User: The target is a DUF2249 domain-containing protein from Thalassomonas: MDEIYLDVSELAPPDPMSKILMALAELQAGQYLRVAHSREPVPLYEKLQPAGWGYSCQVNSPDAANQGAENPNTAIRYFIYIYRLAEQDRLLDYLLATDKARL

The starting nanobody, numbered sequentially: QVQLVESGGGSVQAGGSLRLSCAASGVISSDYLMGWFRQAPGKQREFVAAIRVSDSRLYYADSVKGRFTITRDNAKNTMYLQMDSLKPEDTAVYYCNAFRFDNGNFETLYWGQGTQVTVSS

The predicted pose of the binder on its target:
Amino acid sequence: MDEIYLDVSELAPPDPMSKILMALAELQAGQYLRVAHSREPVPLYEKLQPAGWGYSCQVNSPDAANQGAENPNTAIRYFIYIYRLAEQDRLLDYLLATDKARL
Amino acid sequence: QVQLVESGGGSVQAGGSLRLSCAASGVISSDYLMGWFRQAPGKQREFVAAIRVSDSRLYYADSVKGRFTITRDNAKNTMYLQMDSLKPEDTAVYYCNAFRFDNGNFETLYWGQGTQVTVSS
Repeated sequence: MDEIYLDVSELAPPDPMSKILMALAELQAGQYLRVAHSREPVPLYEKLQPAGWGYSCQVNSPDAANQGAENPNTAIRYFIYIYRLAEQDRLLDYLLATDKARL
Repeated sequence: QVQLVESGGGSVQAGGSLRLSCAASGVISSDYLMGWFRQAPGKQREFVAAIRVSDSRLYYADSVKGRFTITRDNAKNTMYLQMDSLKPEDTAVYYCNAFRFDNGNFETLYWGQGTQVTVSS
């Protein structure tokens, strides 16, 4: 599977929501979206579930950034992963086979 | 509360085989996977293999495909890892666990204590 990256962390509402929805409309089979955001986009989740999208939100830790991380931008406080629910088994296969499962 | 107990670790020469066991002391819910992870000294813990409880679907890390085989005996509530064609790079502490993949997240609920596997050249 392939990752599509989108950074909306410096955009003001409603632009983050609009850009995320546009990216999802263009997302192809076998792709998932990784979103860098300044806030947890809780209103987005209500749109995703009925449309057949799965999602996961991870907090971007300030301590991780202090270890010389590749993300020095403090506006990025969350990463949201968005994927087609119909591809959840394919995503699980991919993450486990490539050792990208964070346990 | 579930407890997981690993056994079957030991020392073998490269090219040898070992079979690990993971006995569960309680009911593992159908939305979990039972799996094996390993950690070598100075390295991050890495995924090895898993079996999904609901449908017995098998998962292998690319590094062990064709060499390792995971199985489960539901009657004994025990999972096995057959490790063939062992290499020195397989030297690690092997942990069994129960985890789930829910809404894009991995959640580990139970860990075993680990069993040492040492493969000498």

Expert: All structures and binding outcomes here are computer predictions, not measurements.

User: The first mutant pairs p.Tyr59Pro in CDR2 with p.Phe106Tyr in CDR3. Tyr59 lies against the target's helical Leu92, Asp93 and Leu96, and Phe106 against its Leu92, Leu95, Leu96, Ala101 and Leu103. What happens?

Expert: It ranks worse than the starting design, with no reliable pose. Proline removes a ring and constrains the backbone, while tyrosine brings a hydroxyl to a greasy patch. Either could be responsible.

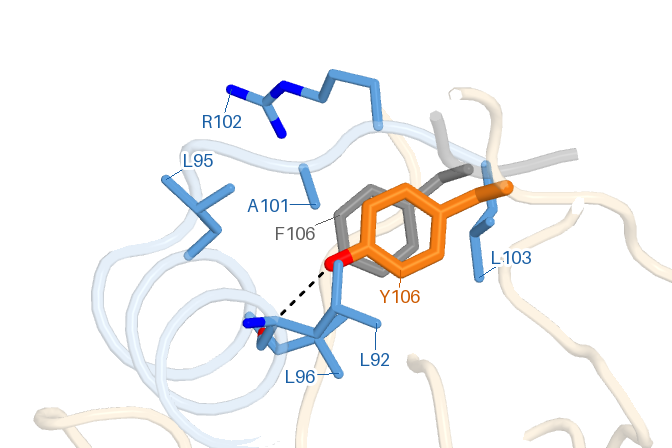
Binder p.Phe106Tyr near target Leu92, Leu95 and Leu96, with the old side chain gray, the new one orange and target residues blue. Dashes in these pictures mark polar contacts in a single prediction; only those that persist from model to model count as bonds in the text.

User: What about p.Phe106Trp alone, at that same leucine patch?

Expert: This is predicted to weaken binding, and the placement is uncertain. The larger indole may not fit where the phenyl ring sits.

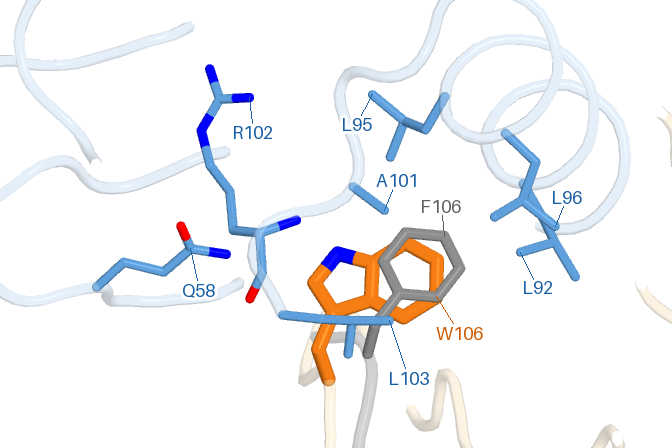
Binder p.Phe106Trp with target Gln58, Leu95 and Leu103.

User: And p.Phe106Met with p.Arg57Lys? Arg57, in CDR2, forms salt bridges with target Asp89 and Asp93.

Expert: The pair ranks worse and yields no dependable complex. Charge and hydrophobicity are retained, so the loss of arginine's forked tip or of the flat ring may matter.

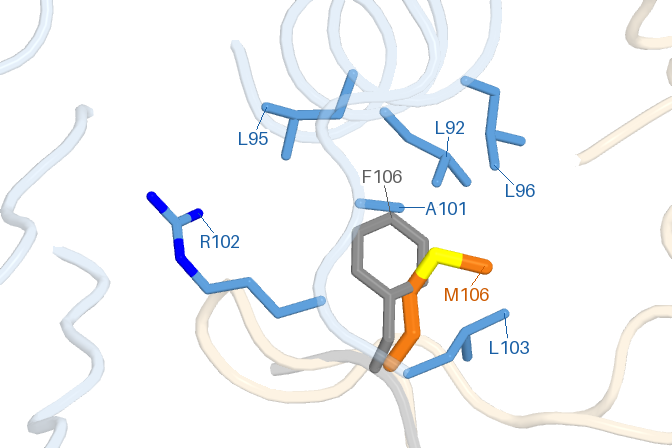
Binder p.Phe106Met among target Leu92, Leu95 and Leu96.

User: Suppose p.Phe106Ala trims that leucine-facing ring to a methyl group?

Expert: Predicted binding strengthens, making this the incumbent. The pose shifts, and Ala106 only grazes target Cys57 and Val59. Binder Leu33 now meets target Leu92, and binder Phe101 reaches target Ser56 and Tyr83. The binder loses its Arg57 salt bridge to Asp89 and its hydrogen bonds from Gly104 to Tyr83 and Asn105 to Ser56. The gain probably reflects the repositioning more than alanine's own contacts.

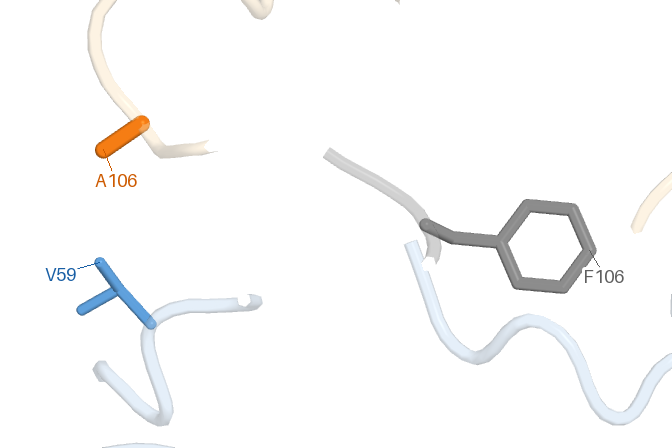
Binder p.Phe106Ala near target Val59, with the models superimposed.

User: On that incumbent, consider p.Tyr59Gly with p.Phe101Leu. Tyr59 still rests on the helix. CDR3's Phe101 touches target Ser56, Tyr83, Leu91, Leu92 and Leu95, and its backbone hydrogen-bonds to Ser56.

Expert: This mutant ranks far worse, without a trustworthy pose. Both rings disappear, probably removing too much hydrophobic contact.

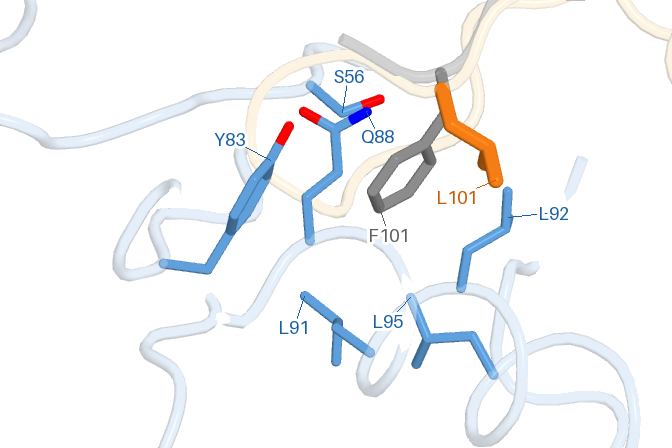
Binder p.Phe101Leu by target Tyr83, Leu91 and Leu95, with the models superimposed.

User: How do p.Tyr59Phe and p.Phe101Val fare at those same sites?

Expert: Predicted binding weakens sharply, and no clear pose emerges. Position 59 keeps its ring, so I suspect valine is too short to span the target's strands and helix, though the mutations are not separated.

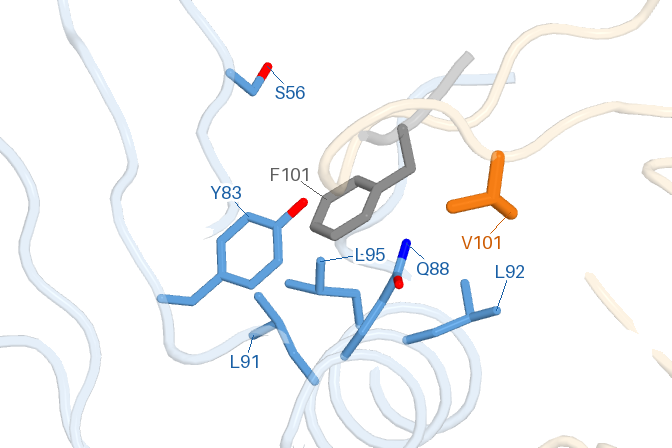
Binder p.Phe101Val with target Ser56, Tyr83 and Leu92.

User: And p.Tyr59Phe with p.Phe101Ile, again replacing those two contacting rings?

Expert: It too ranks far worse, with the docking unresolved. Isoleucine is larger than valine, but its branched shape may be a poor substitute for a flat ring.

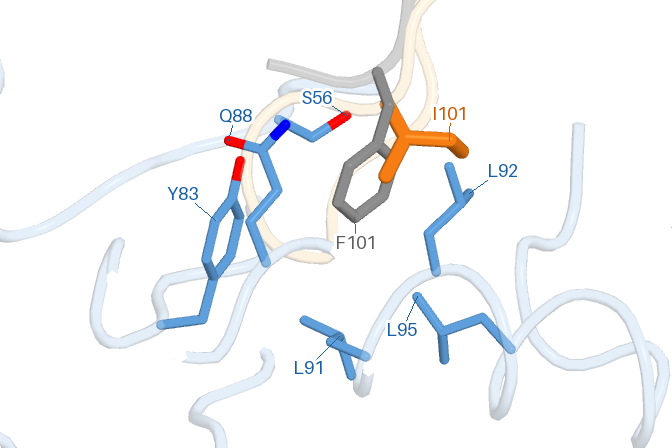
Binder p.Phe101Ile by target Tyr83, Leu91 and Leu92, with the models superimposed.

User: Take p.Ser56Gly with p.Asp102Arg. The binder's Ser56, in CDR2, has no lasting contact, and CDR3's Asp102 brushes target Tyr55, Tyr83 and Gln88.

Expert: Together they are predicted to weaken binding greatly, leaving no credible pose. Such light contacts don't explain it, though added flexibility or the charge reversal might disturb the loops.

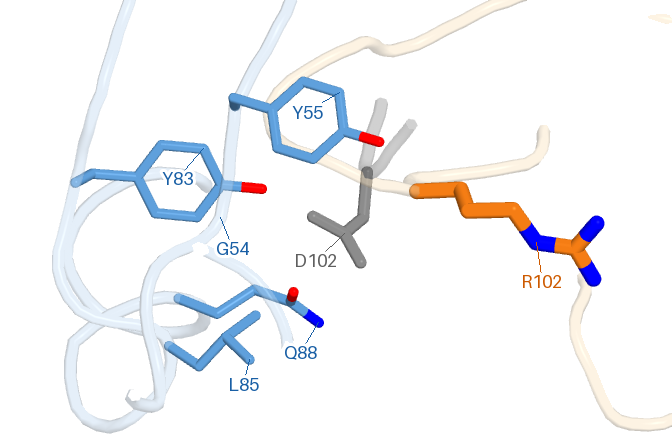
Binder p.Asp102Arg near target Tyr55, Tyr83 and Gln88.

User: What of p.Arg52Lys with p.Tyr59His? In CDR2, Arg52 pairs with target Asp89, and Tyr59 covers target Leu92, Asp93 and Leu96.

Expert: They rank far below the incumbent, and the model cannot place the binder confidently. Lysine may alter the salt bridge's geometry, and histidine may be too polar for the leucines.

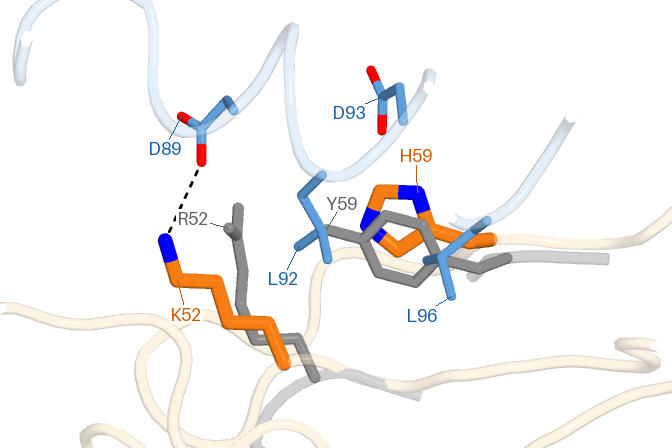
Binder p.Arg52Lys and p.Tyr59His with target Asp89, Leu92, Asp93 and Leu96.

User: Now p.Arg52His, at that salt bridge, with p.Asn105Leu. CDR3's Asn105 only skims target Glu40 and Cys57.

Expert: The ranking is far worse, with no settled pose. Short, mostly neutral histidine probably cannot replace arginine opposite Asp89, but leucine's share is unknown.

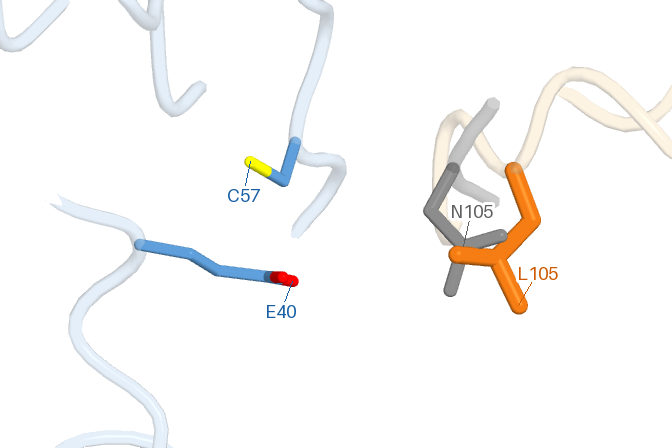
Binder p.Asn105Leu near target Glu40 and Cys57.

User: How about p.Leu33Tyr with p.Phe101Ala? CDR1's Leu33 touches target Leu92, and Phe101 sits between the target's strands and helix.

Expert: A large loss of binding is predicted, and the pose is unreliable. Alanine would leave the ring's space empty, while tyrosine might crowd Leu92.

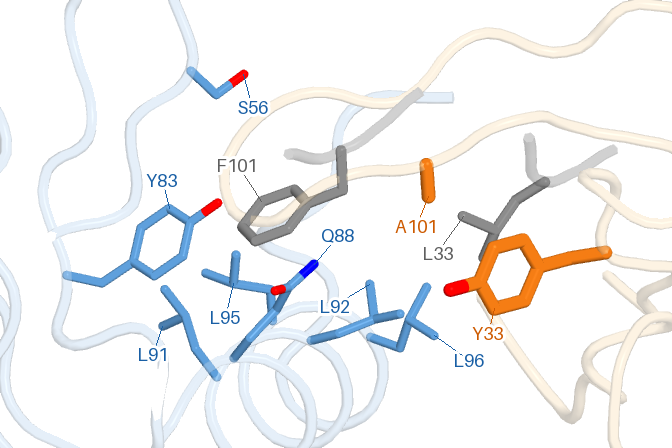
Binder p.Leu33Tyr and p.Phe101Ala with target Tyr83, Leu92 and Leu96.

User: And p.Asp102Glu alone, where aspartate lightly touches target Tyr55, Tyr83 and Gln88?

Expert: It ranks far worse, giving no convincing complex. The contacts don't account for this. With charge unchanged, aspartate's length may matter to the loop's shape.

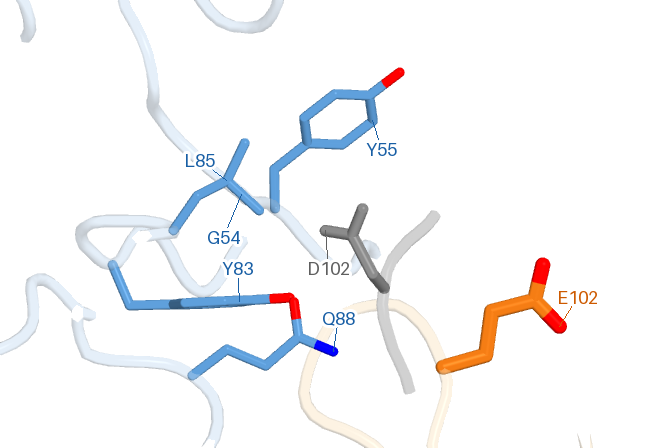
Binder p.Asp102Glu near target Tyr55, Tyr83 and Gln88.

User: Consider p.Tyr59Phe, on the helix, with p.Gly104Asp. CDR3's Gly104 barely reaches the target strand at Tyr55, Ser56 and Cys57.

Expert: Predicted binding is essentially unchanged, so the incumbent stays. Phe59 keeps tyrosine's contacts, Asp104 lies against target Tyr45 and Tyr55, and binder Arg57 regains target Asp89. The hydroxyl at 59 seems dispensable, which points toward position 101 in the earlier p.Tyr59Phe pairs.

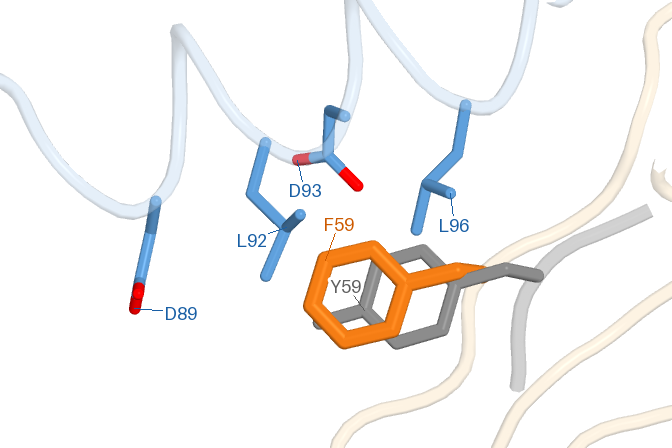
Binder p.Tyr59Phe against target Leu92, Asp93 and Leu96.

User: What does p.Phe101Tyr do, where the ring meets target Ser56, Tyr83 and the helical leucines?

Expert: By itself it is predicted to weaken binding severely, and no pose is dependable. The site apparently lacks room or a partner for the hydroxyl. With the earlier mutants, this suggests a need for phenylalanine's particular shape.

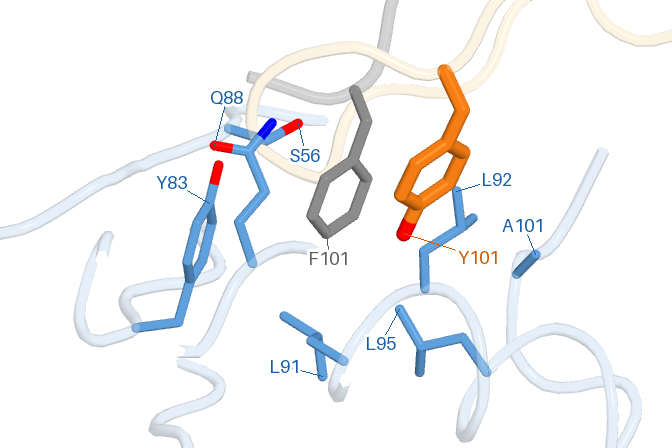
Binder p.Phe101Tyr among target Tyr83, Leu91 and Leu95.

User: Next comes p.Gly104Ala, beside the target strand that glycine grazes, with p.Leu109Gln. CDR3's Leu109 has no consistent contact.

Expert: This ranks better and becomes the incumbent. Ala104 makes backbone-to-backbone hydrogen bonds with target Tyr55 and Cys57, while Gln109 just brushes target Gln58 and Leu103. Alanine may steady the loop for strand pairing, although this mutant cannot apportion the credit.

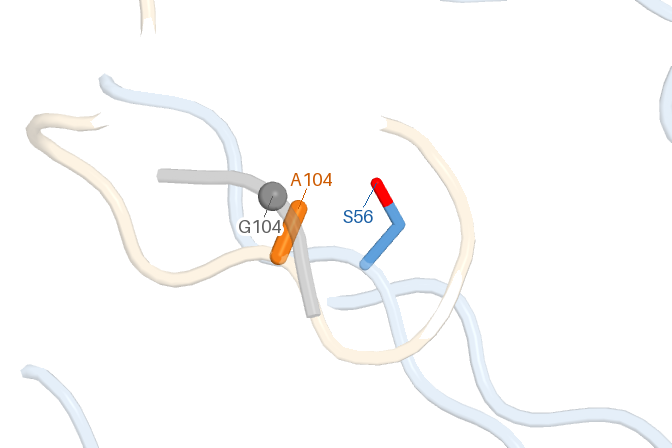
Binder p.Gly104Ala beside target Ser56.

User: From there, what about p.Asp102Met with p.Ala104Leu? Asp102 now hydrogen-bonds to target Tyr83 and touches Gln88, and Ala104 has those backbone bonds.

Expert: Predicted binding weakens. Met102 touches target Tyr83 and Gln88 without the hydrogen bond, and Leu104 rests on target Ser56 without the strand pairing. Binder Phe101 gains target Tyr81, but binder Asn103 loses its packing against Tyr55. The new packing apparently cannot repay the lost bonds.

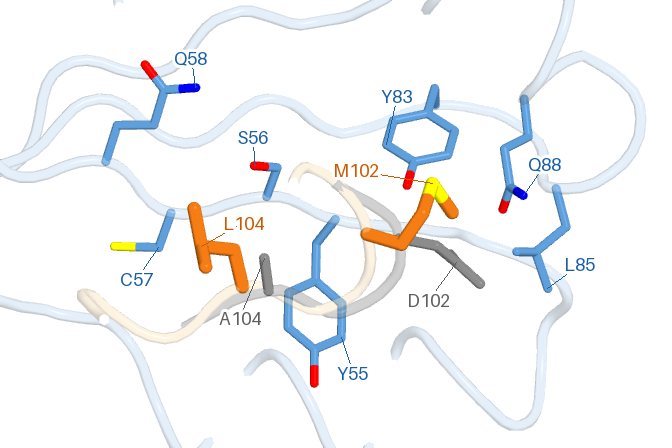
Binder p.Asp102Met and p.Ala104Leu with target Tyr55, Ser56, Cys57 and Tyr83.

User: And p.Leu33Glu with p.Asp102Glu? Leu33 contacts target Leu92, and Asp102 bonds to target Tyr83.

Expert: The mutant ranks far worse, with an uncertain pose. A charge against Leu92 is probably costly, and p.Asp102Glu already fares badly alone in the previous incumbent.

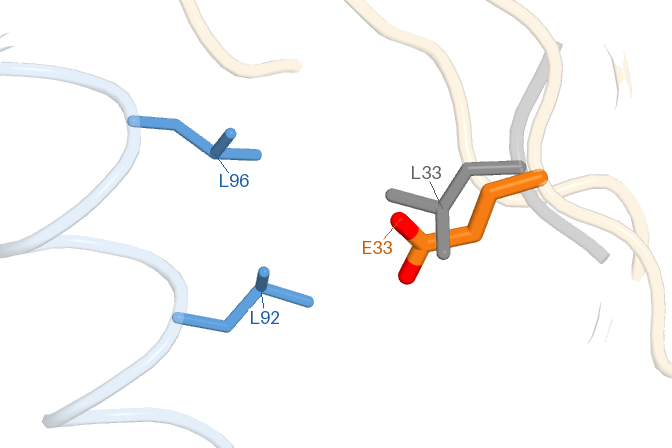
Binder p.Leu33Glu near target Leu92 and Leu96, with the models superimposed.

User: What about the reversions p.Ala106Phe and p.Gln109Leu? Ala106 now touches target Glu40 and Tyr78, with a backbone hydrogen bond to Glu40. Gln109 skims target Gln58 and Leu103.

Expert: They are predicted to strengthen binding, and both are kept. Phe106 pairs its backbone with target Cys57 and nestles against Gln58, Tyr81, Leu95, Ala101 and Leu103, while Leu109 has no stable contact. Binder Asp102 gains a backbone hydrogen bond to target Ser56, and binder Asn103 bonds to the backbone of Tyr55. Binder Phe101 gives up its Ser56 bond and Leu95 contact, and Asp102 leaves Gln88. With Ala104 present, the ring at 106 seems to find a better seat.

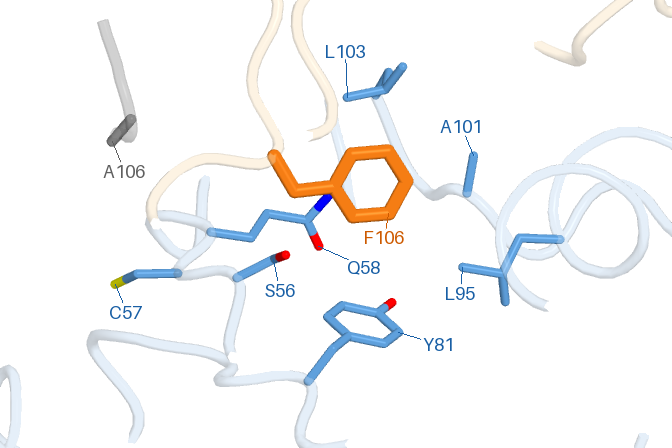
Binder p.Ala106Phe with target Cys57, Tyr81, Leu95 and Leu103, with the models superimposed.

User: Which design is best overall, and what does this target want?

Expert: That last mutant is best: QVQLVESGGGSVQAGGSLRLSCAASGVISSDYLMGWFRQAPGKQREFVAAIRVSDSRLYYADSVKGRFTITRDNAKNTMYLQMDSLKPEDTAVYYCNAFRFDNANFETLYWGQGTQVTVSS

It ranks far better than the start and has a confidently predicted interface, yet differs only by p.Gly104Ala. That comparison isolates alanine's benefit.

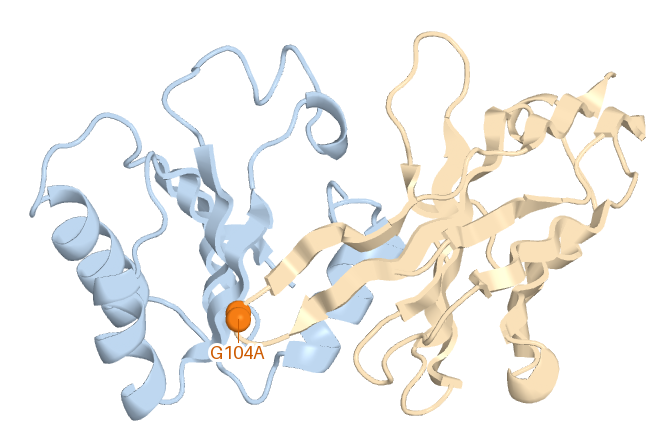
The final complex, with the target pale blue, the binder pale orange and the side chain that differs from the start as orange spheres.

The predictions favor a CDR3 that hydrogen-bonds along the target's Tyr55 to Cys57 strand, with a small alanine at binder position 104 and aspartate at 102. They favor phenylalanine at 101 and, given Ala104, at 106, between the target's strands and its leucine-rich surface.

On the helix, they favor tyrosine or possibly phenylalanine at binder 59, leucine at 33, and arginines at 52 and 57 facing target Asp89 and Asp93, though these positions change only in paired mutations. Binder Phe37, Phe47 and Phe99 also cover target Leu96 or Leu103, but go untested.

The clearest things to avoid are tyrosine at 101, glutamate at 102 and tryptophan at 106, each of which ranks worse alone. Paired mutants also caution against aliphatic residues at 101, polar ones against the leucines, and trading the strand's hydrogen bonds for bulk.